Mutating a nanobody against an EthD family reductase

The target is an EthD family reductase from Haliea sp. SAOS-164: MKMLAFFRRRADLSPEEFRHYYEAHHAPLALQLFPYLKGYRRNYVRRDQTHRRASGEAFASALDYDVITEITFASPRDYARMQADMADPAIRDRVVADEQCFMDRDATVVLLVEEEPAFPDTTAG

The starting binder is a nanobody: QVQLVESGGGLVQAGGSLRLSCAASGSYVIEFGRGWYRQAPGKERELVAAISAEGSTKYADSVKGRFTISRDNAKNTVYLQMNSLKPEDTAVYYCNFRGYVEISGRLQLQNYWGKGTPVTVSS

Computed backbone of the complex, before any changes:
Amino acid sequence: MKMLAFFRRRADLSPEEFRHYYEAHHAPLALQLFPYLKGYRRNYVRRDQTHRRASGEAFASALDYDVITEITFASPRDYARMQADMADPAIRDRVVADEQCFMDRDATVVLLVEEEPAFPDTTAG
Amino acid sequence: QVQLVESGGGLVQAGGSLRLSCAASGSYVIEFGRGWYRQAPGKERELVAAISAEGSTKYADSVKGRFTISRDNAKNTVYLQMNSLKPEDTAVYYCNFRGYVEISGRLQLQNYWGKGTPVTVSS
């Protein structure tokens, strides 16, 4: 099971400052609170590239995210555990307060996704 | 919180040198960087030089090759070595700290400023 979280930085942070806070403070906090996660990958949008719609038009600013975080669960039980932990005010309030330090939470989108298996690797190892 | 104390300003002849110091005290959780800004009378405050917590530097075009920012982490101090000084370098020089500090149990993004140290370059 996999979730994709789309985060936008706070307007008063540079992309580099946002990444620094996330990697130095928020990601360690998340792994401390949710040690049962199978995967926790942060995919930062590159700023040295022009991002375009399929039509060739530039990305609208309203769709501009700084990071796409992949959260992977080993089982549906671990997914349910994270949902229950996020319902606990002692845990939720710590997560929310930390997110408020560096991200625009109003722009946050979280998607539960169905991931298809990779095609078999036919390369001999 | 963070307090910044500048020193090393003064009166100097054109072509001379000065070294500014900025000692930081207090506590913080995350440092993004420190810098030197200057403000001449009737002008807006402008960046002179910046140094990240990791040591990466940035300079205003008007001071490149003449000024050097550095840091001594053991002394919690940043320096600005100013060489080949010109009358147009005359300003009040301010130290800046940018980062997160804990205020009332919450991390807050802050910019702290020193009181400034005057530099006068005479012709």

Residues are numbered sequentially along each chain, not by an antibody scheme. All structures and outcomes here are computed predictions, and none is a measurement.

The target site combines helical residues, including Glu17, His20, Tyr21, His25 and Cys101, with loop residues such as Asp12 and Leu13. In the binder's CDR1, Ile30 rests against target Tyr21 and His25, while Phe32 covers target Leu13, Glu17 and His20. In CDR3, Arg98 forms a salt bridge with target Glu17 and a hydrogen bond to the Asp12 backbone. Binder Tyr100 lies against target Tyr21 and Cys101 and hydrogen-bonds to the Cys101 backbone. Binder Leu107 meets target Tyr21 and His25, and binder Leu109 meets target Asp12 and Leu13. Every mutation is in the binder, and each variant is compared with the reference, the best design so far.

The variant p.Val29Gln + p.Phe32Leu + p.Ser52Asn + p.Asn111Asp scores above the starting design. The smaller Leu32 keeps only the contact with target Glu17, and binder Leu107 shifts from target Tyr21 and His25 to Cys101. The other new side chains make no lasting contact. These changes do not readily explain the gain, and no single mutation can be credited. All four enter the reference.

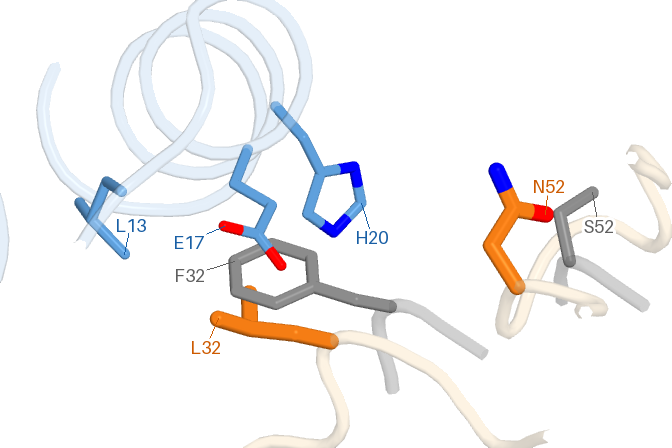
Close-up of p.Phe32Leu + p.Ser52Asn, with old side chains in gray, new ones in orange, and target Leu13, Glu17 and His20 in blue. Each close-up shows one of several predicted models, with close polar atoms joined by dashes; the text goes by what most predictions agree on, which may be fewer bonds.

With p.Gly33Arg + p.Glu54Asp, the modelled interface improves. Glycine offers no side chain, whereas Arg33 reaches from CDR1 to form a salt bridge with target Glu17. In CDR2, the shorter Asp54 gives up Glu54's hydrogen bond to target His20 and only grazes that ring, while binder Ala53 settles against it. The new charge pair plausibly helps, though its share is not isolated. Both mutations are carried forward.

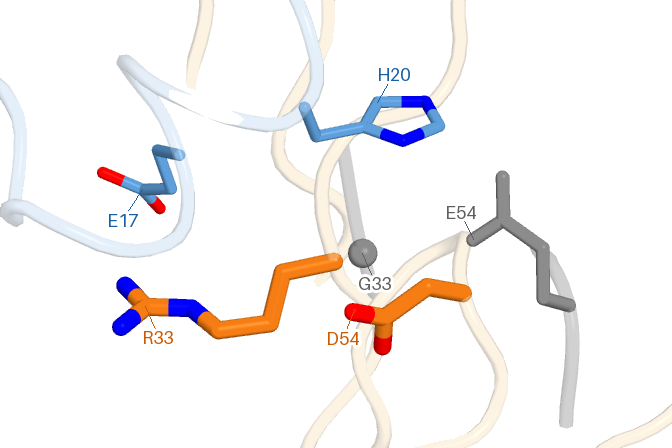
The mutations p.Gly33Arg + p.Glu54Asp beside target Glu17 and His20.

The mutation p.Ile30Val scores about level with the reference, which stays unchanged. Valine is one carbon smaller but still reaches target Tyr21 and His25, so that carbon appears to add little.

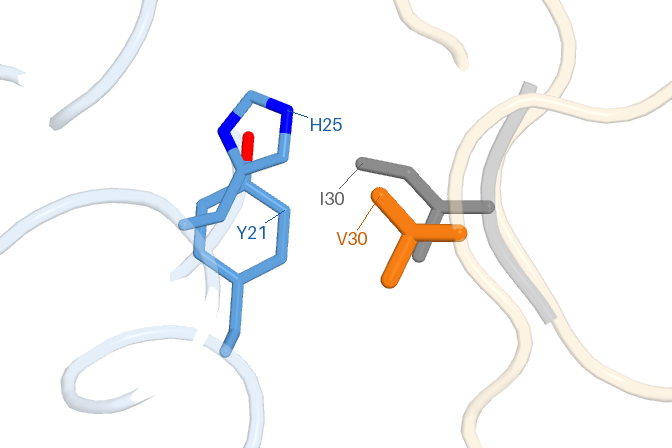
The mutation p.Ile30Val with target Tyr21 and His25.

The combination p.Gln29Leu + p.Asn52Thr + p.Tyr100Phe + p.Arg106Gly is far inferior by the score. Phe100 still lies against target Tyr21 and Cys101, but without a hydroxyl it loses the hydrogen bond to the backbone. Binder positions 29 and 106 have no stable contact before or after, and position 52 loses only a faint touch on target Glu16. The missing bond is the likeliest cause, although the other mutations may contribute.

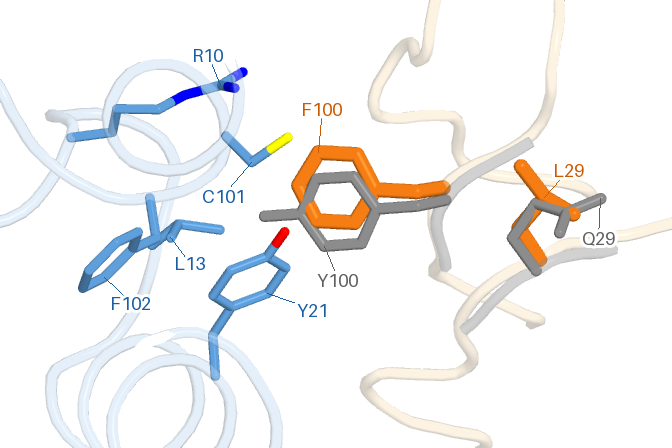
View of p.Gln29Leu + p.Tyr100Phe with target Tyr21, Cys101 and Phe102.

The pair p.Arg98His + p.Tyr100Ile is strongly disfavored by the calculation. The variant cannot be placed reliably on the target, so its new contacts are unknown. Histidine is shorter than arginine and mostly neutral, and isoleucine has neither ring nor hydroxyl, so the polar links from CDR3 to target Asp12, Glu17 and Cys101 probably suffer.

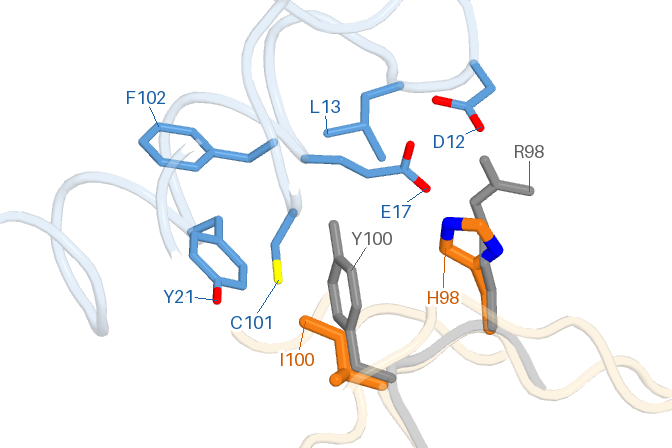
The mutations p.Arg98His + p.Tyr100Ile, overlaid on the reference pose, near target Asp12, Glu17, Tyr21 and Cys101.

The variant p.Asn52Ala + p.Arg98Tyr scores far below the reference, and no dependable binding mode emerges. Asn52 only brushes target Glu16, so suspicion falls on position 98, where tyrosine supplies no positive charge for target Glu17.

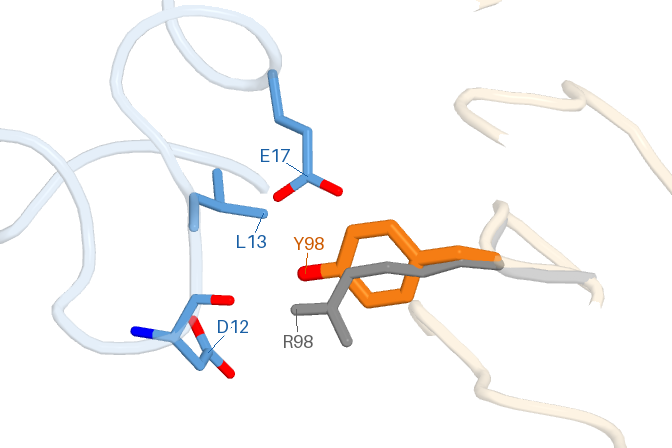
The mutation p.Arg98Tyr, overlaid on the reference pose, near target Asp12, Leu13 and Glu17.

With p.Glu31Tyr + p.Tyr100Arg + p.Leu107Met + p.Leu109Ala, the modelled interface deteriorates sharply, and the binder's placement becomes uncertain. In the reference, Tyr100 and Leu107 both lean on target Cys101, while Glu31 and Leu109 make only marginal contacts. Replacing a packed aromatic ring with a flexible, charged chain may be the main cost, but the four effects cannot be separated.

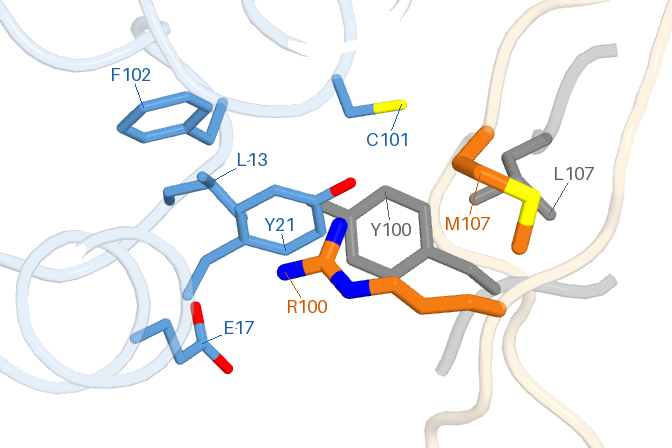
The mutations p.Tyr100Arg + p.Leu107Met, overlaid on the reference pose, near target Tyr21, Cys101 and Phe102.

On its own, p.Arg98Ile underperforms greatly in silico and yields no trustworthy complex. This isolates the importance of Arg98. A short hydrocarbon side chain can neither pair with target Glu17 nor donate a hydrogen bond to the Asp12 backbone, which likely explains the loss.

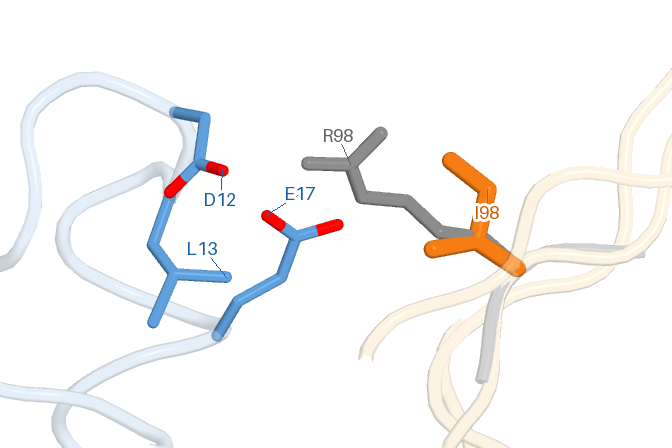
The mutation p.Arg98Ile, overlaid on the reference pose, with target Asp12, Leu13 and Glu17.

The variant p.Arg33Lys + p.Asp54Asn + p.Tyr100Ile + p.Leu109Ile scores far below the reference, with no settled orientation on the target. Lysine retains the charge at position 33, and Asp54 and Leu109 have only light contacts to lose. Removing the ring and hydroxyl of Tyr100 is the most drastic change and the leading suspect.

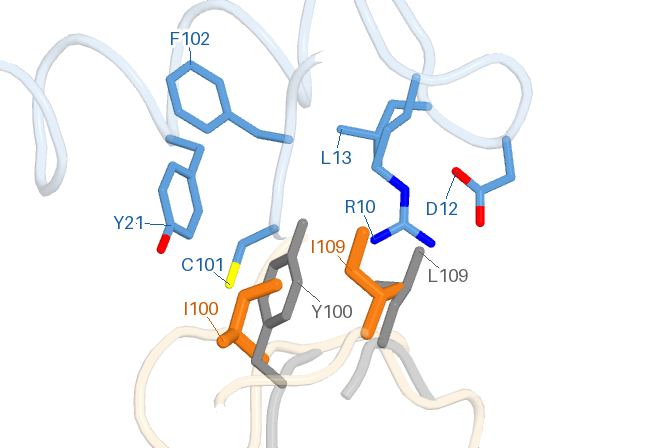
View of p.Tyr100Ile + p.Leu109Ile with target Asp12, Leu13, Tyr21 and Cys101.

The set p.Asp54Lys + p.Arg98Phe + p.Arg106Gly + p.Leu107Ile is heavily disfavored by the calculation, and its contacts cannot be read with confidence. Phenylalanine cannot reproduce the polar bonds of Arg98. That could suffice to explain the result, so little is learned about the accompanying mutations, including the charge reversal near target His20.

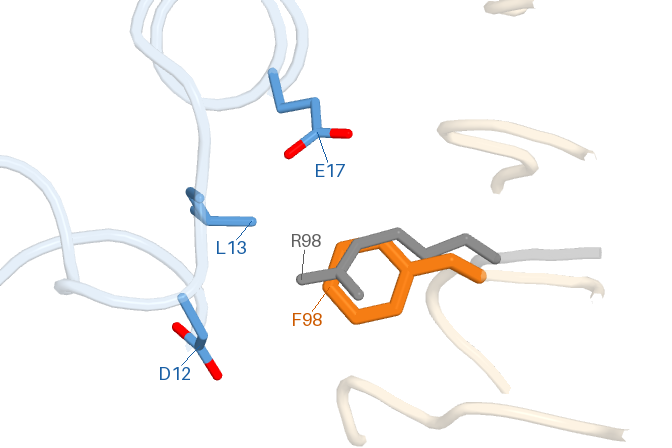
View of p.Arg98Phe with target Asp12, Leu13 and Glu17.

The single mutation p.Leu32Tyr is far inferior by the score and leaves the binding mode unresolved. Leu32 sits against target Glu17, the partner of binder Arg33 and Arg98, and tyrosine may crowd this cluster. The starting design accommodates phenylalanine here, so the trouble may lie in the added hydroxyl or in having a ring beside the newer Arg33.

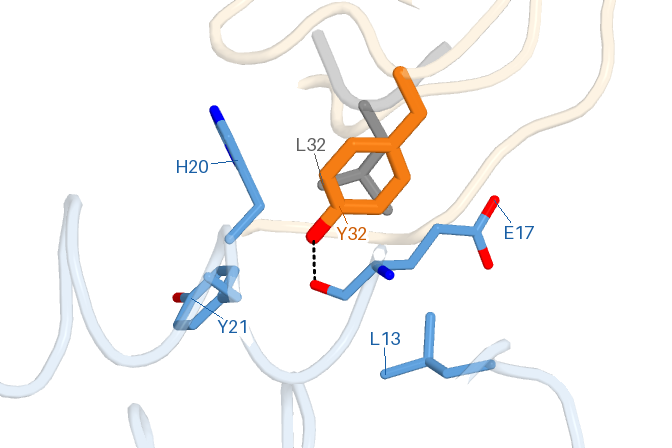
The mutation p.Leu32Tyr among target Leu13, Glu17, His20 and Tyr21.

With p.Tyr100Val, the modelled interface deteriorates severely, and no reliable placement is found. Here the loss belongs to position 100 alone. Valine is presumably too short to span target Tyr21 and Cys101, and its side chain cannot form a hydrogen bond.

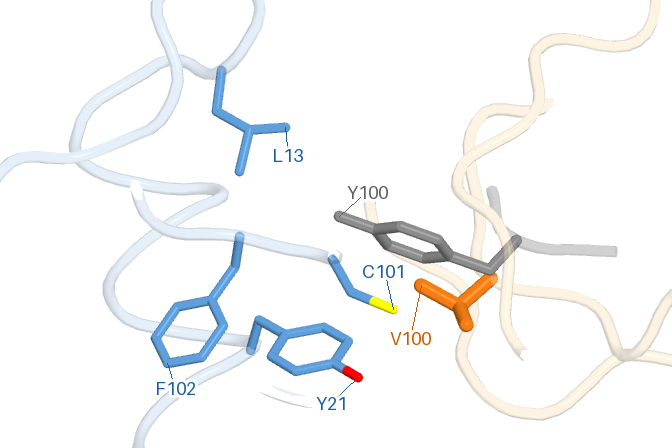
The mutation p.Tyr100Val among target Leu13, Tyr21, Cys101 and Phe102.

The variant p.Gln29Val + p.Ile30Leu + p.Glu31Asp + p.Asp54Arg underperforms in silico. Val29 grazes target His25, Leu30 trades His25 for His20, and Asp31 gains a backbone hydrogen bond with His20. Binder Leu32, Arg98 and Leu107 also add contacts. However, Arg54 brings a positive charge close to target Arg19, and that repulsion may outweigh the additions.

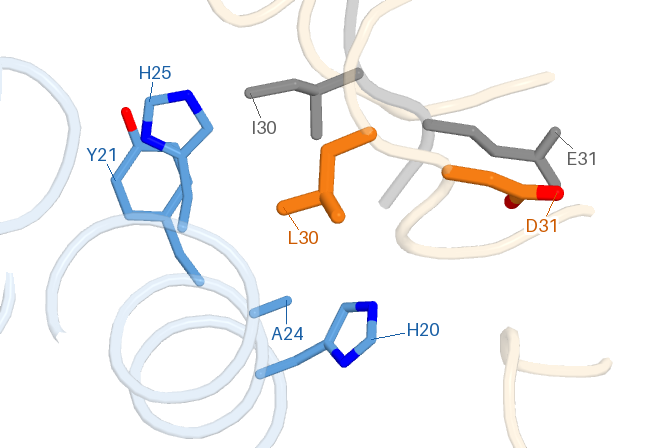
View of p.Ile30Leu + p.Glu31Asp with target His20, Tyr21, Ala24 and His25.

The reversion p.Asp54Glu scores below the reference. Either acid only skims target His20, but with glutamate, binder Ala53 loses its contact with that ring, even as Arg98 fits more closely against target Glu17. Since the charge is unchanged, the shorter aspartate probably lets CDR2 sit better, and it stays.

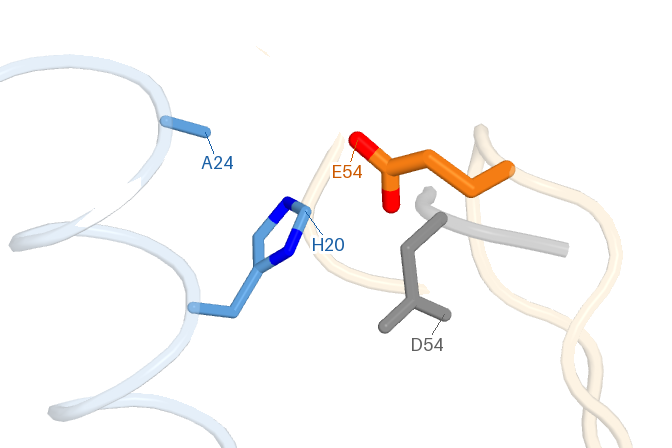
The mutation p.Asp54Glu, with the reference binder overlaid on the variant's pose, near target His20 and Ala24.

The combination p.Arg33Tyr + p.Ala53Gly + p.Tyr100Leu + p.Leu109Phe is strongly disfavored by the calculation, and its position on the target is in doubt. It removes the Arg33 charge that pairs with target Glu17, the Ala53 methyl beside target His20, and the Tyr100 ring and hydroxyl at target Cys101. It also adds bulk near target Leu13. Any of these could contribute to the loss.

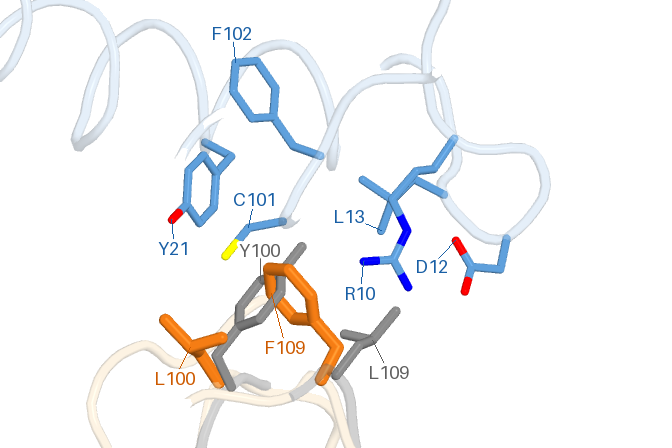
The mutations p.Tyr100Leu + p.Leu109Phe, overlaid on the reference pose, near target Asp12, Leu13, Tyr21 and Cys101.

Taken alone, p.Ile30Leu outperforms the reference in silico and is kept. Leu30 lies against target His20 and Tyr21 instead of Tyr21 and His25, while binder Leu107 leaves target Cys101 and returns to Tyr21 and His25. Leucine branches farther from the backbone than isoleucine or valine, which may let CDR1 and CDR3 share this aromatic patch better. The loss in the earlier variant containing Leu30 therefore seems to stem from its companion mutations.

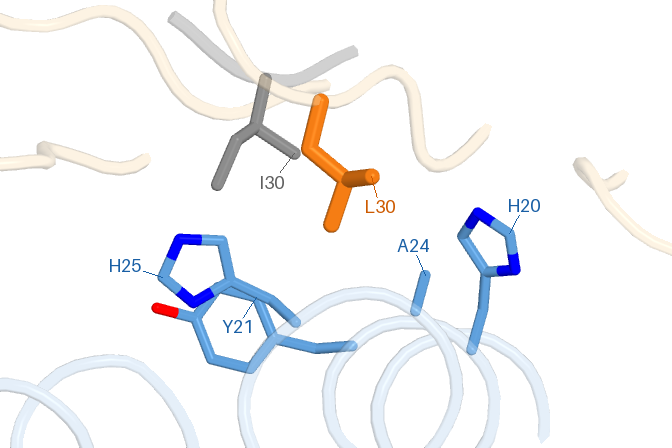
The mutation p.Ile30Leu beside target His20, Tyr21, Ala24 and His25.

The best design overall carries p.Val29Gln + p.Ile30Leu + p.Phe32Leu + p.Gly33Arg + p.Ser52Asn + p.Glu54Asp + p.Asn111Asp. It scores far above the starting design, and its interface is predicted with moderate confidence.

Its sequence is: QVQLVESGGGLVQAGGSLRLSCAASGSYQLELRRGWYRQAPGKERELVAAINADGSTKYADSVKGRFTISRDNAKNTVYLQMNSLKPEDTAVYYCNFRGYVEISGRLQLQDYWGKGTPVTVSS

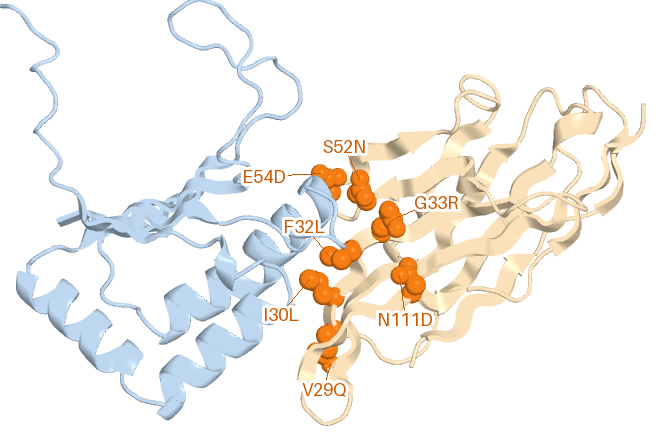
The whole final complex, with the target in pale blue, the binder in pale orange, and side chains that differ from the start as orange spheres.

Against this target, the predictions favor a binder anchored by two CDR3 residues: Arg98, linking target Glu17 and the Asp12 backbone, and Tyr100, with its ring on target Tyr21 and Cys101 and its hydroxyl at the Cys101 backbone. Around them, they favor Arg33 as another positive partner for target Glu17, and leucines at binder positions 30 and 107 on the target's His20, Tyr21 and His25 rings. A short acid suits position 54, with binder Ala53 resting on target His20. They disfavor replacing either anchor, putting tyrosine at position 32, lengthening Asp54 to glutamate and, less certainly, bringing a positive charge near target Arg19.